Nanobody edits against a Rokubacteria luciferase domain-containing protein

A phenylalanine on a target loop sat at the centre of this site, with all three of the nanobody's binding loops (CDRs) gathered around it. The target was a luciferase domain-containing protein from unclassified Candidatus Rokubacteria. Every structure and binding verdict here was computed, and none was measured.

Target sequence: MAARLNEALGGWSGVRITPMFGRWGYFVGETLFACFPLKEKERDLWIRLSTDDQARALRGGRIRPHRRFARRGWVELDVEAPEDVSRALAWLRRAHALASRTARIDEHKEA

Starting nanobody: QVQLQESGGGLVQAGGSLTLSCAVSGLTSSHYAAGWFRQAPGKEREFVAAIDSLLDLTYYTDSVKGRFTISRDNAKNTVFLQMNSLKPEDTAVYYCAAVSFRRLGDTTKLETYNYWGQGTQVTVSS

Predicted structure:
Amino acid sequence: MAARLNEALGGWSGVRITPMFGRWGYFVGETLFACFPLKEKERDLWIRLSTDDQARALRGGRIRPHRRFARRGWVELDVEAPEDVSRALAWLRRAHALASRTARIDEHKEA
Amino acid sequence: QVQLQESGGGLVQAGGSLTLSCAVSGLTSSHYAAGWFRQAPGKEREFVAAIDSLLDLTYYTDSVKGRFTISRDNAKNTVFLQMNSLKPEDTAVYYCAAVSFRRLGDTTKLETYNYWGQGTQVTVSS
Repeated sequence: MAARLNEALGGWSGVRITPMFGRWGYFVGETLFACFPLKEKERDLWIRLSTDDQARALRGGRIRPHRRFARRGWVELDVEAPEDVSRALAWLRRAHALASRTARIDEHKEA
Repeated sequence: QVQLQESGGGLVQAGGSLTLSCAVSGLTSSHYAAGWFRQAPGKEREFVAAIDSLLDLTYYTDSVKGRFTISRDNAKNTVFLQMNSLKPEDTAVYYCAAVSFRRLGDTTKLETYNYWGQGTQVTVSS
């Protein structure tokens, strides 16, 4: 599943994909917006969403609040099959948009 | 100027414990990864453990899993390595390393980290 995620996200504007801490990390600039396990038997995709998007995602019943960082907008989604990747991509696009806004703010603060 | 200073090394008997500390100063990045590498005599420097400043994700090399715990104290900008059940093969100079999230790559690779301490010796006697 990781290879499918990496192939899909690899073409998205400004996205950097790197292994970190036993996970694939998905960044725009210094903003981490998602990560996914490197190990084949692990399946929990972590996604950082805005407050509104997090609330919407959690209503669907397939997405759960992150075990430690839910108050920072993080959710967990299991990705075990190709159809799970397709569902995850919709939320990952929302997370990417949020991360892109955050990265632009951080760039201006550095100037 | 970013500076990393290790402390807590020493001589300990096999089965013993030590806590290493790494004081981090001058780092201006909002988020970073920090970790420990070690170098035994005649060997290349190798990854031990790492932690991030955003999610407190941790990662360990297989030979230390269950024995070593990496942690950090955000208020003091300090990273710790608690080493339990020490073995003679853990004998090495231990180096603290750090990198900003902007530059973060593979957390297990030496080239990922661009800030390094001078090292602290850990010697485990049998």

Numbering runs sequentially along each chain, without an antibody scheme. That phenylalanine, target Phe21, was surrounded by binder Ala33, Ala50, Asp52, Leu57, Tyr59 and Thr107. Each candidate was made from and compared with the reference, the best design up to that point.

Scoring A50L+D52S+T58K+T107A suggested much poorer binding. The three CDR2 positions and Thr107 in CDR3 had all touched target Phe21, Thr58 only lightly, and the alanine could not keep Thr107's side-chain hydrogen bond to its backbone. No reliable pose emerged, and no single edit could be blamed.

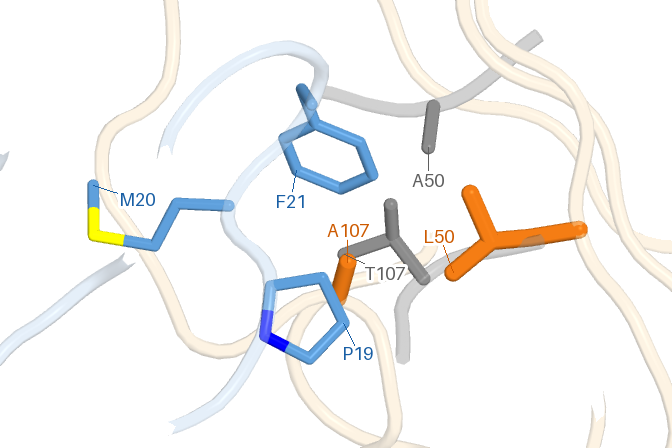
T107A and A50L by target Pro19, Met20 and Phe21, with old side chains gray, new ones orange and target residues blue. Each close-up shows one of several predicted models, with close polar atoms joined by dashes; the text goes by what most predictions agree on, which may be fewer bonds.

By the model's reckoning, the L54Y variant was a much stronger binder. In CDR2, Leu54 had rested on target Leu32. Tyrosine kept the backbone hydrogen bond to target Arg72 and both packed against and hydrogen-bonded to Trp74. A ring with a polar tip apparently suited that tryptophan enough to outweigh the lost salt bridge between binder Asp56 and target Arg68. This became the reference.

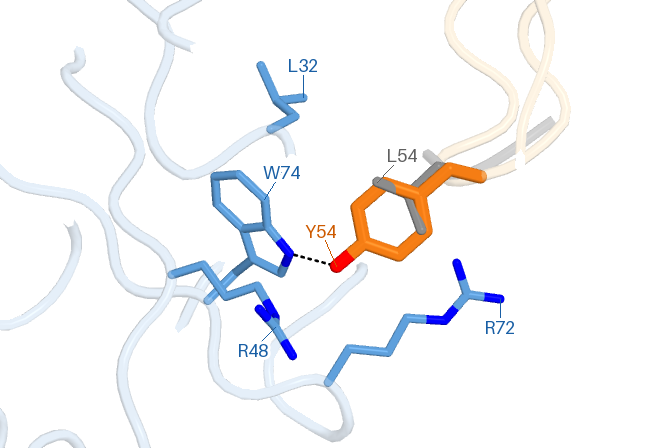
L54Y with target Leu32, Arg48, Arg72 and Trp74.

L55E+G105A probably left the binder holding far less tightly in the model. Leu55 in CDR2 had lain against target Trp46, Phe69 and Trp74, while Gly105 in CDR3 grazed Thr18 to Met20. The variant had no dependable pose. Placing a charge among aromatic rings was a plausible cost, though untested alone.

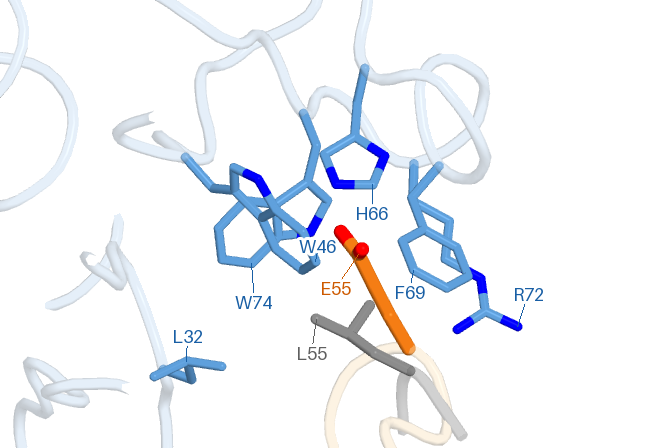
L55E laid onto the earlier design's pose, near target Trp46, Phe69 and Trp74.

Scoring L55R+F101Y+D106N+T107N pointed to far weaker binding. It put the opposite charge by the same aromatic patch and altered three CDR3 residues, which had touched target Phe27 and the stretch from Thr18 to Phe21. The model could not place it with confidence, leaving the cause unresolved.

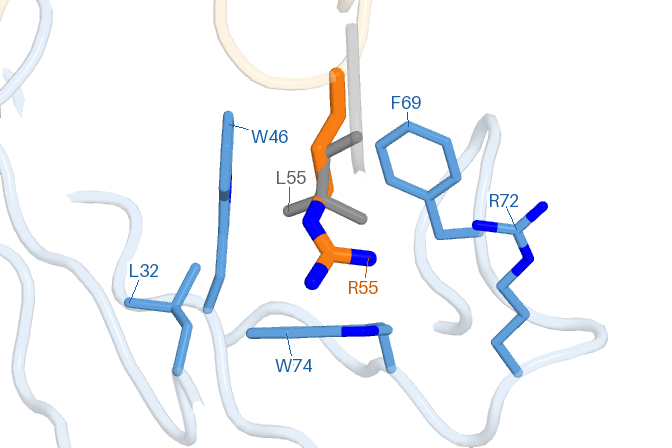
L55R with target Trp46, Phe69 and Trp74.

The model reckoned Y54R+L57Y+F101W+L104T a far weaker binder. It removed the tyrosine at target Trp74, enlarged the residues resting on Phe21 and Phe27, and shortened the one on Met20. With these CDR2 and CDR3 contacts changed together and no trustworthy pose, their effects could not be separated.

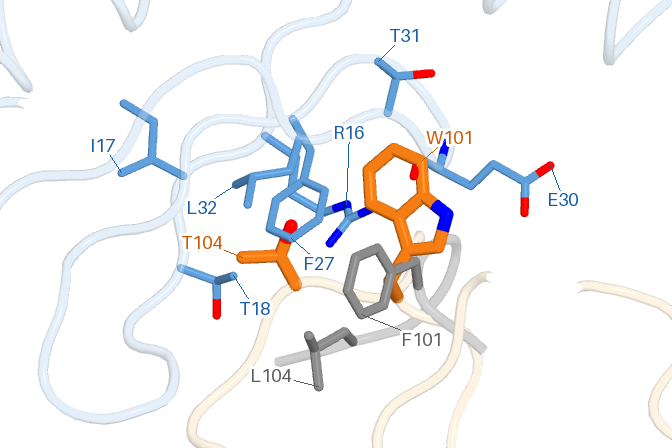
F101W and L104T laid onto the earlier design's pose, near target Arg16, Phe27 and Glu30.

S30R+K109A probably tightened binding, as predicted. Ser30 in CDR1 had only brushed target Glu30. Arginine made a backbone hydrogen bond there and a salt bridge to target Asp106, although it also came near the target's positive Lys109. The binder's own position 109, in CDR3, had no steady contact before or after, so the arginine was the likelier contributor. Binder Leu55 lost its packing on target Trp46. Both edits were carried forward.

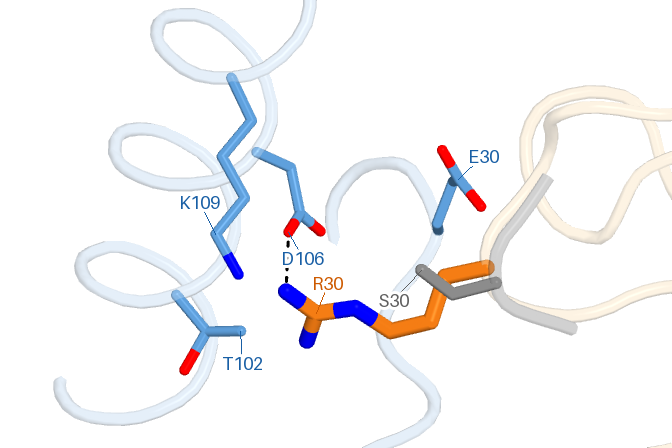
S30R with target Glu30, Thr102, Asp106 and Lys109.

Scoring L55F+T107I suggested much poorer binding. Phe55 spread over target Leu32, Trp46, Phe69 and Trp74, where leucine had held only Phe69. Ile107, however, lost threonine's hydrogen bonds to target Pro19 and Phe21 and its packing on Met20, and binder Asp106 let go of Thr18 and Pro19. The loosened CDR3 may have outweighed the broader aromatic contact.

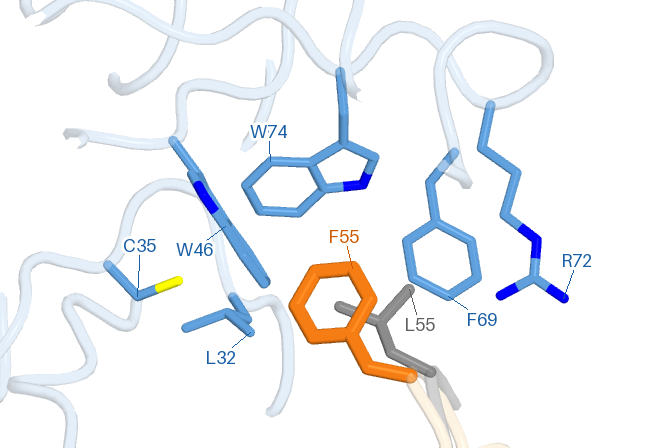
L55F with target Leu32, Trp46, Phe69 and Trp74.

By the model's reckoning, Y59M+G105A bound about as well as the reference. Met59 in CDR2 kept tyrosine's contact with target Phe21 but not Gly22. Ala105 lost glycine's backbone hydrogen bond to Thr18, and neighbouring CDR3 contacts thinned, while binder Leu55 regained target Trp46. The pair seemed tolerated but was not kept.

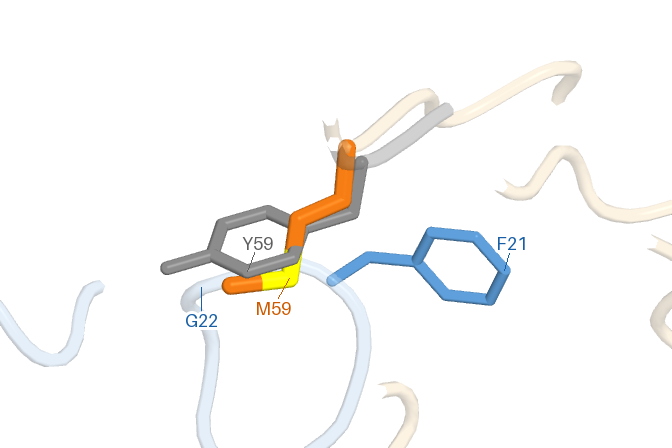
Y59M with target Phe21 and Gly22.

I51L probably left the binder holding less tightly in the model. Either side chain at this CDR2 position only skimmed target Phe21, and binder Leu55 even regained Trp46, so the contacts did not explain the drop.

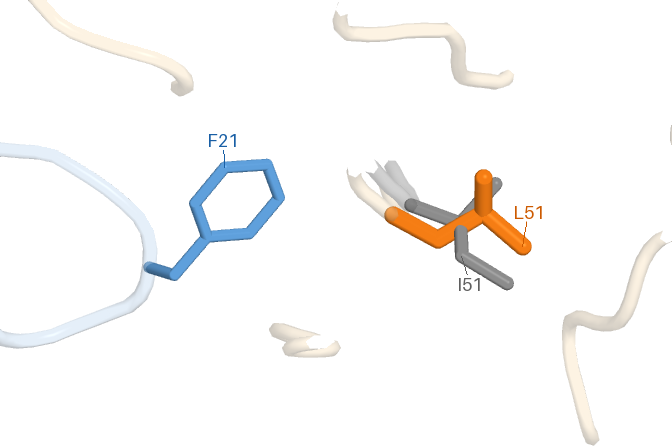
I51L with target Phe21.

Scoring L55M+Y59M+L104I+D106E suggested better binding. Met55 reached target Trp46 and Trp74 as well as Phe69 and added a backbone hydrogen bond to Arg68, perhaps because a flexible chain fitted well among the rings. Ile104 kept target Met20 and gained Phe27, but lost a backbone hydrogen bond to Arg16. Met59 stayed on Phe21, Glu106 gave up the bond to Thr18, and binder Thr107 came off Met20. No edit could take sole credit, and all four entered the reference.

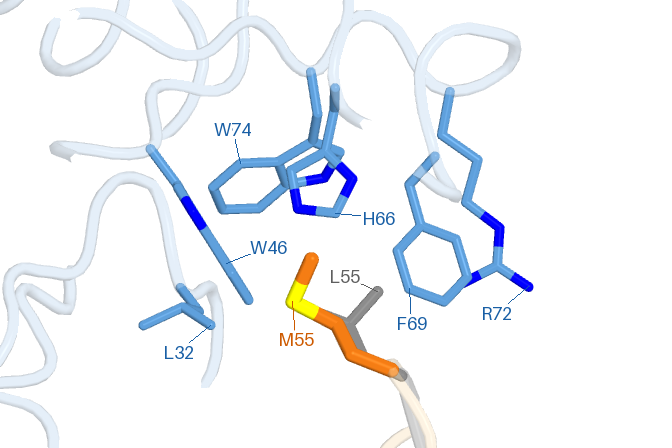
L55M with target Trp46, Phe69 and Trp74.

The model rated M59D+F101W a weaker binder. Asp59 hardly reached target Phe21, and a short charged group was probably a poor partner for that ring. Trp101 kept the backbone hydrogen bond to target Arg16 and the packing on Phe27, but traded Glu30 for Leu32. Either edit could have contributed.

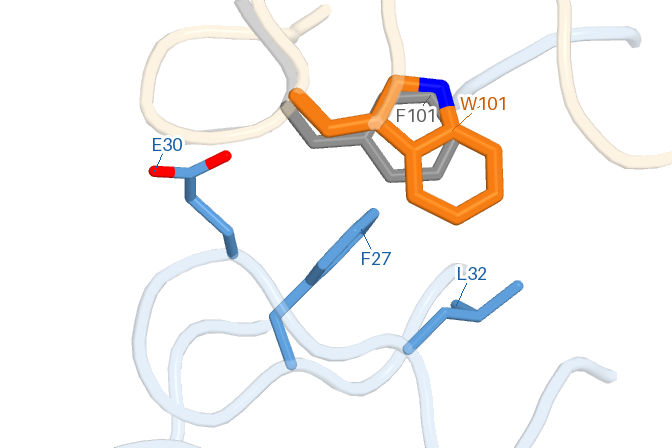
F101W with target Phe27, Glu30 and Leu32.

A50L probably loosened the modelled binding a great deal. Leucine packed on target Phe21 as alanine had, and binder Phe101 gained Met20, so no lost contact accounted for it. The likeliest reading was crowding around Phe21, consistent with the earlier candidate that included this edit.

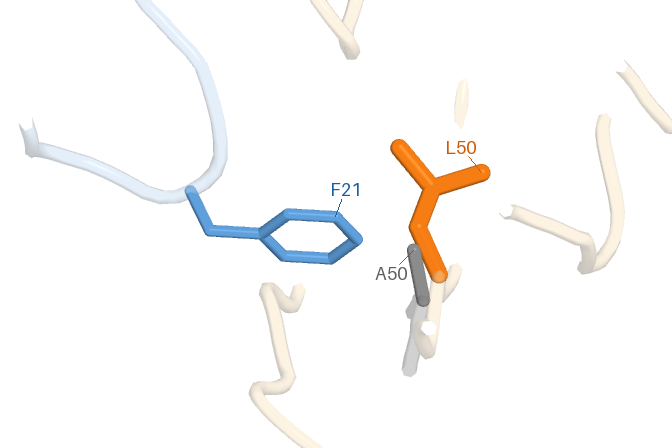
A50L with target Phe21.

Scoring R30Y+M55W+R103Q+G105L indicated far poorer binding. Tyr30 lay on target Glu110 and gave up arginine's bonds to Glu30 and Asp106. Trp55 exchanged target Trp46 for Leu32 and lost the bond to Arg68, while binder Tyr54 came off Trp74, possibly displaced by its bulky neighbour. The two CDR3 positions had little target contact either way.

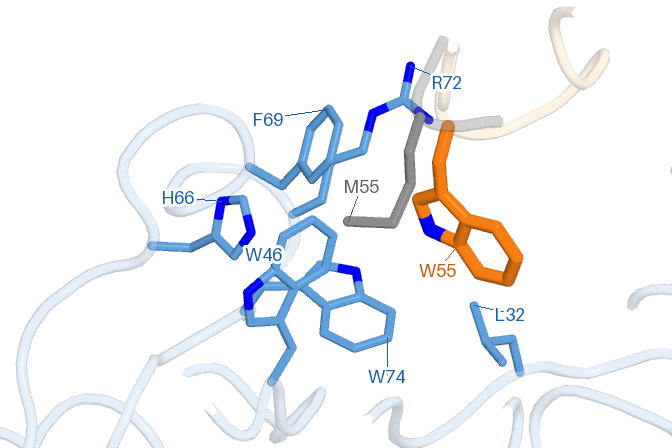
M55W with target Leu32, Trp46, Phe69 and Trp74.

By the model's reckoning, T28N+R30G+L57H+M59I was a weaker binder. His57 and Ile59 kept their predecessors' partners, and Asn28 in CDR1 lost only a faint touch on target Glu110. Gly30 dropped the bonds to target Glu30 and Asp106, and binder Arg102 lost its salt bridge to Glu110. Binder Asp56 paired with target Arg68 again, apparently without making up the difference.

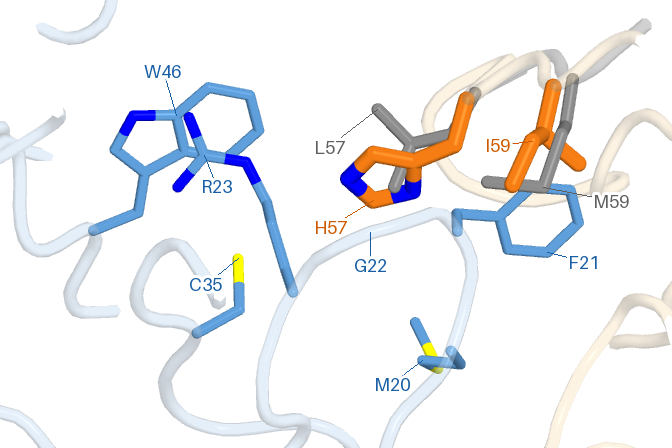
L57H and M59I with target Phe21, Gly22 and Trp46.

R30P+I104T probably weakened binding in the model. Pro30, lacking both a charge and a backbone NH, kept neither of arginine's bonds. Thr104 restored the backbone hydrogen bond to target Arg16 and stayed on Phe27 but left Met20, and binder Tyr54 stopped packing on target Arg72. Losing Arg30 was again a plausible cause, though not isolated.

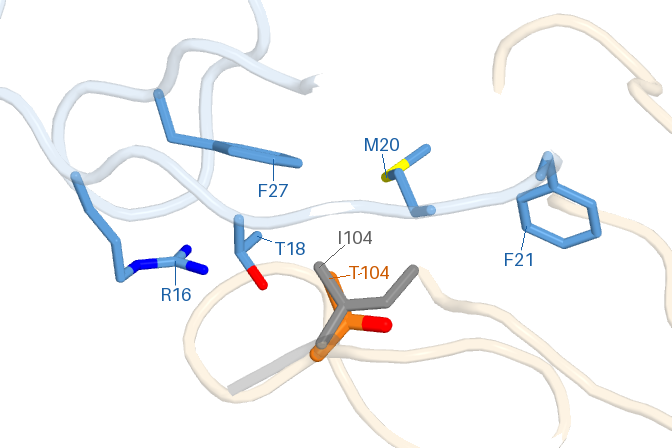
I104T with target Arg16, Met20 and Phe27.

Scoring G105F suggested poorer binding. Phenylalanine, like glycine, only grazed target Thr18, Pro19 and Met20, so the contacts offered no explanation. The CDR3 loop may have accommodated glycine or alanine more easily than a large ring.

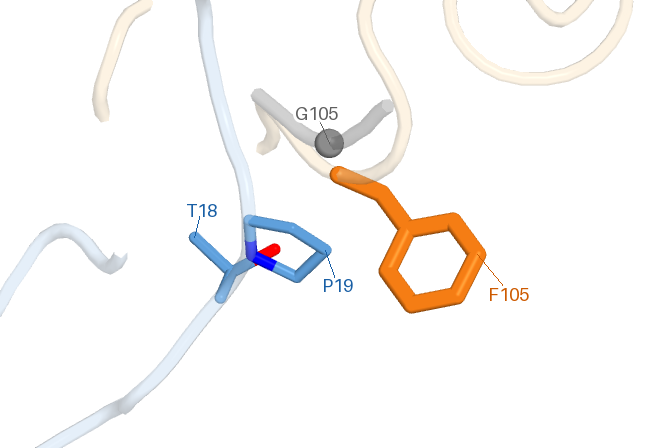
G105F with target Thr18 and Pro19.

The best design overall carried S30R+L54Y+L55M+Y59M+L104I+D106E+K109A. It was predicted to bind far better than the starting nanobody, with a confidently modelled interface.

Final nanobody: QVQLQESGGGLVQAGGSLTLSCAVSGLTSRHYAAGWFRQAPGKEREFVAAIDSYMDLTMYTDSVKGRFTISRDNAKNTVFLQMNSLKPEDTAVYYCAAVSFRRIGETTALETYNYWGQGTQVTVSS

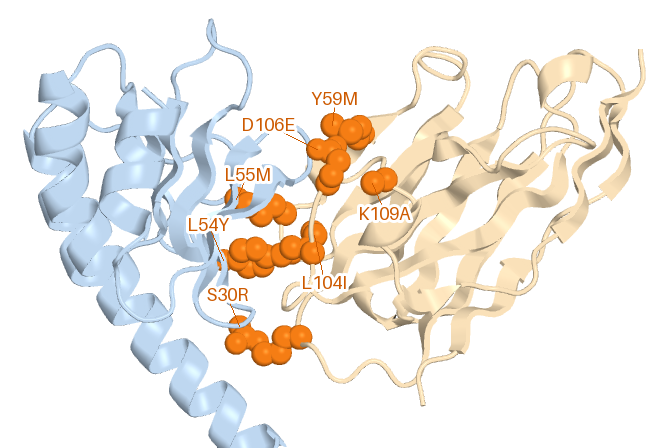
The final complex, with the target pale blue, the binder pale orange and side chains differing from the start as orange spheres.

The predictions favored a close-fitting enclosure for target Phe21, built from small Ala33 and Ala50, Asp52, hydrophobic Leu57, methionine or tyrosine at 59, and Thr107 with its hydrogen bond. At target Trp74 they favored Tyr54, the only gain traced to a single edit, with a flexible nonpolar residue such as Met55 beside it against Trp46 and Phe69. Binder Arg30 and Arg102 supplied positive charge for target Asp106 and Glu110, while Phe101 and Ile104 covered target Phe27 and Met20.

The clearest things to avoid were leucine at binder position 50 or 51 and phenylalanine at 105, each predicted to weaken binding on its own. Charged or aromatic residues at 55, aspartate at 59, tryptophan at 101, and replacements for Arg30 or Thr107 also fared badly in the predictions, but only alongside other edits, so those warnings were less certain.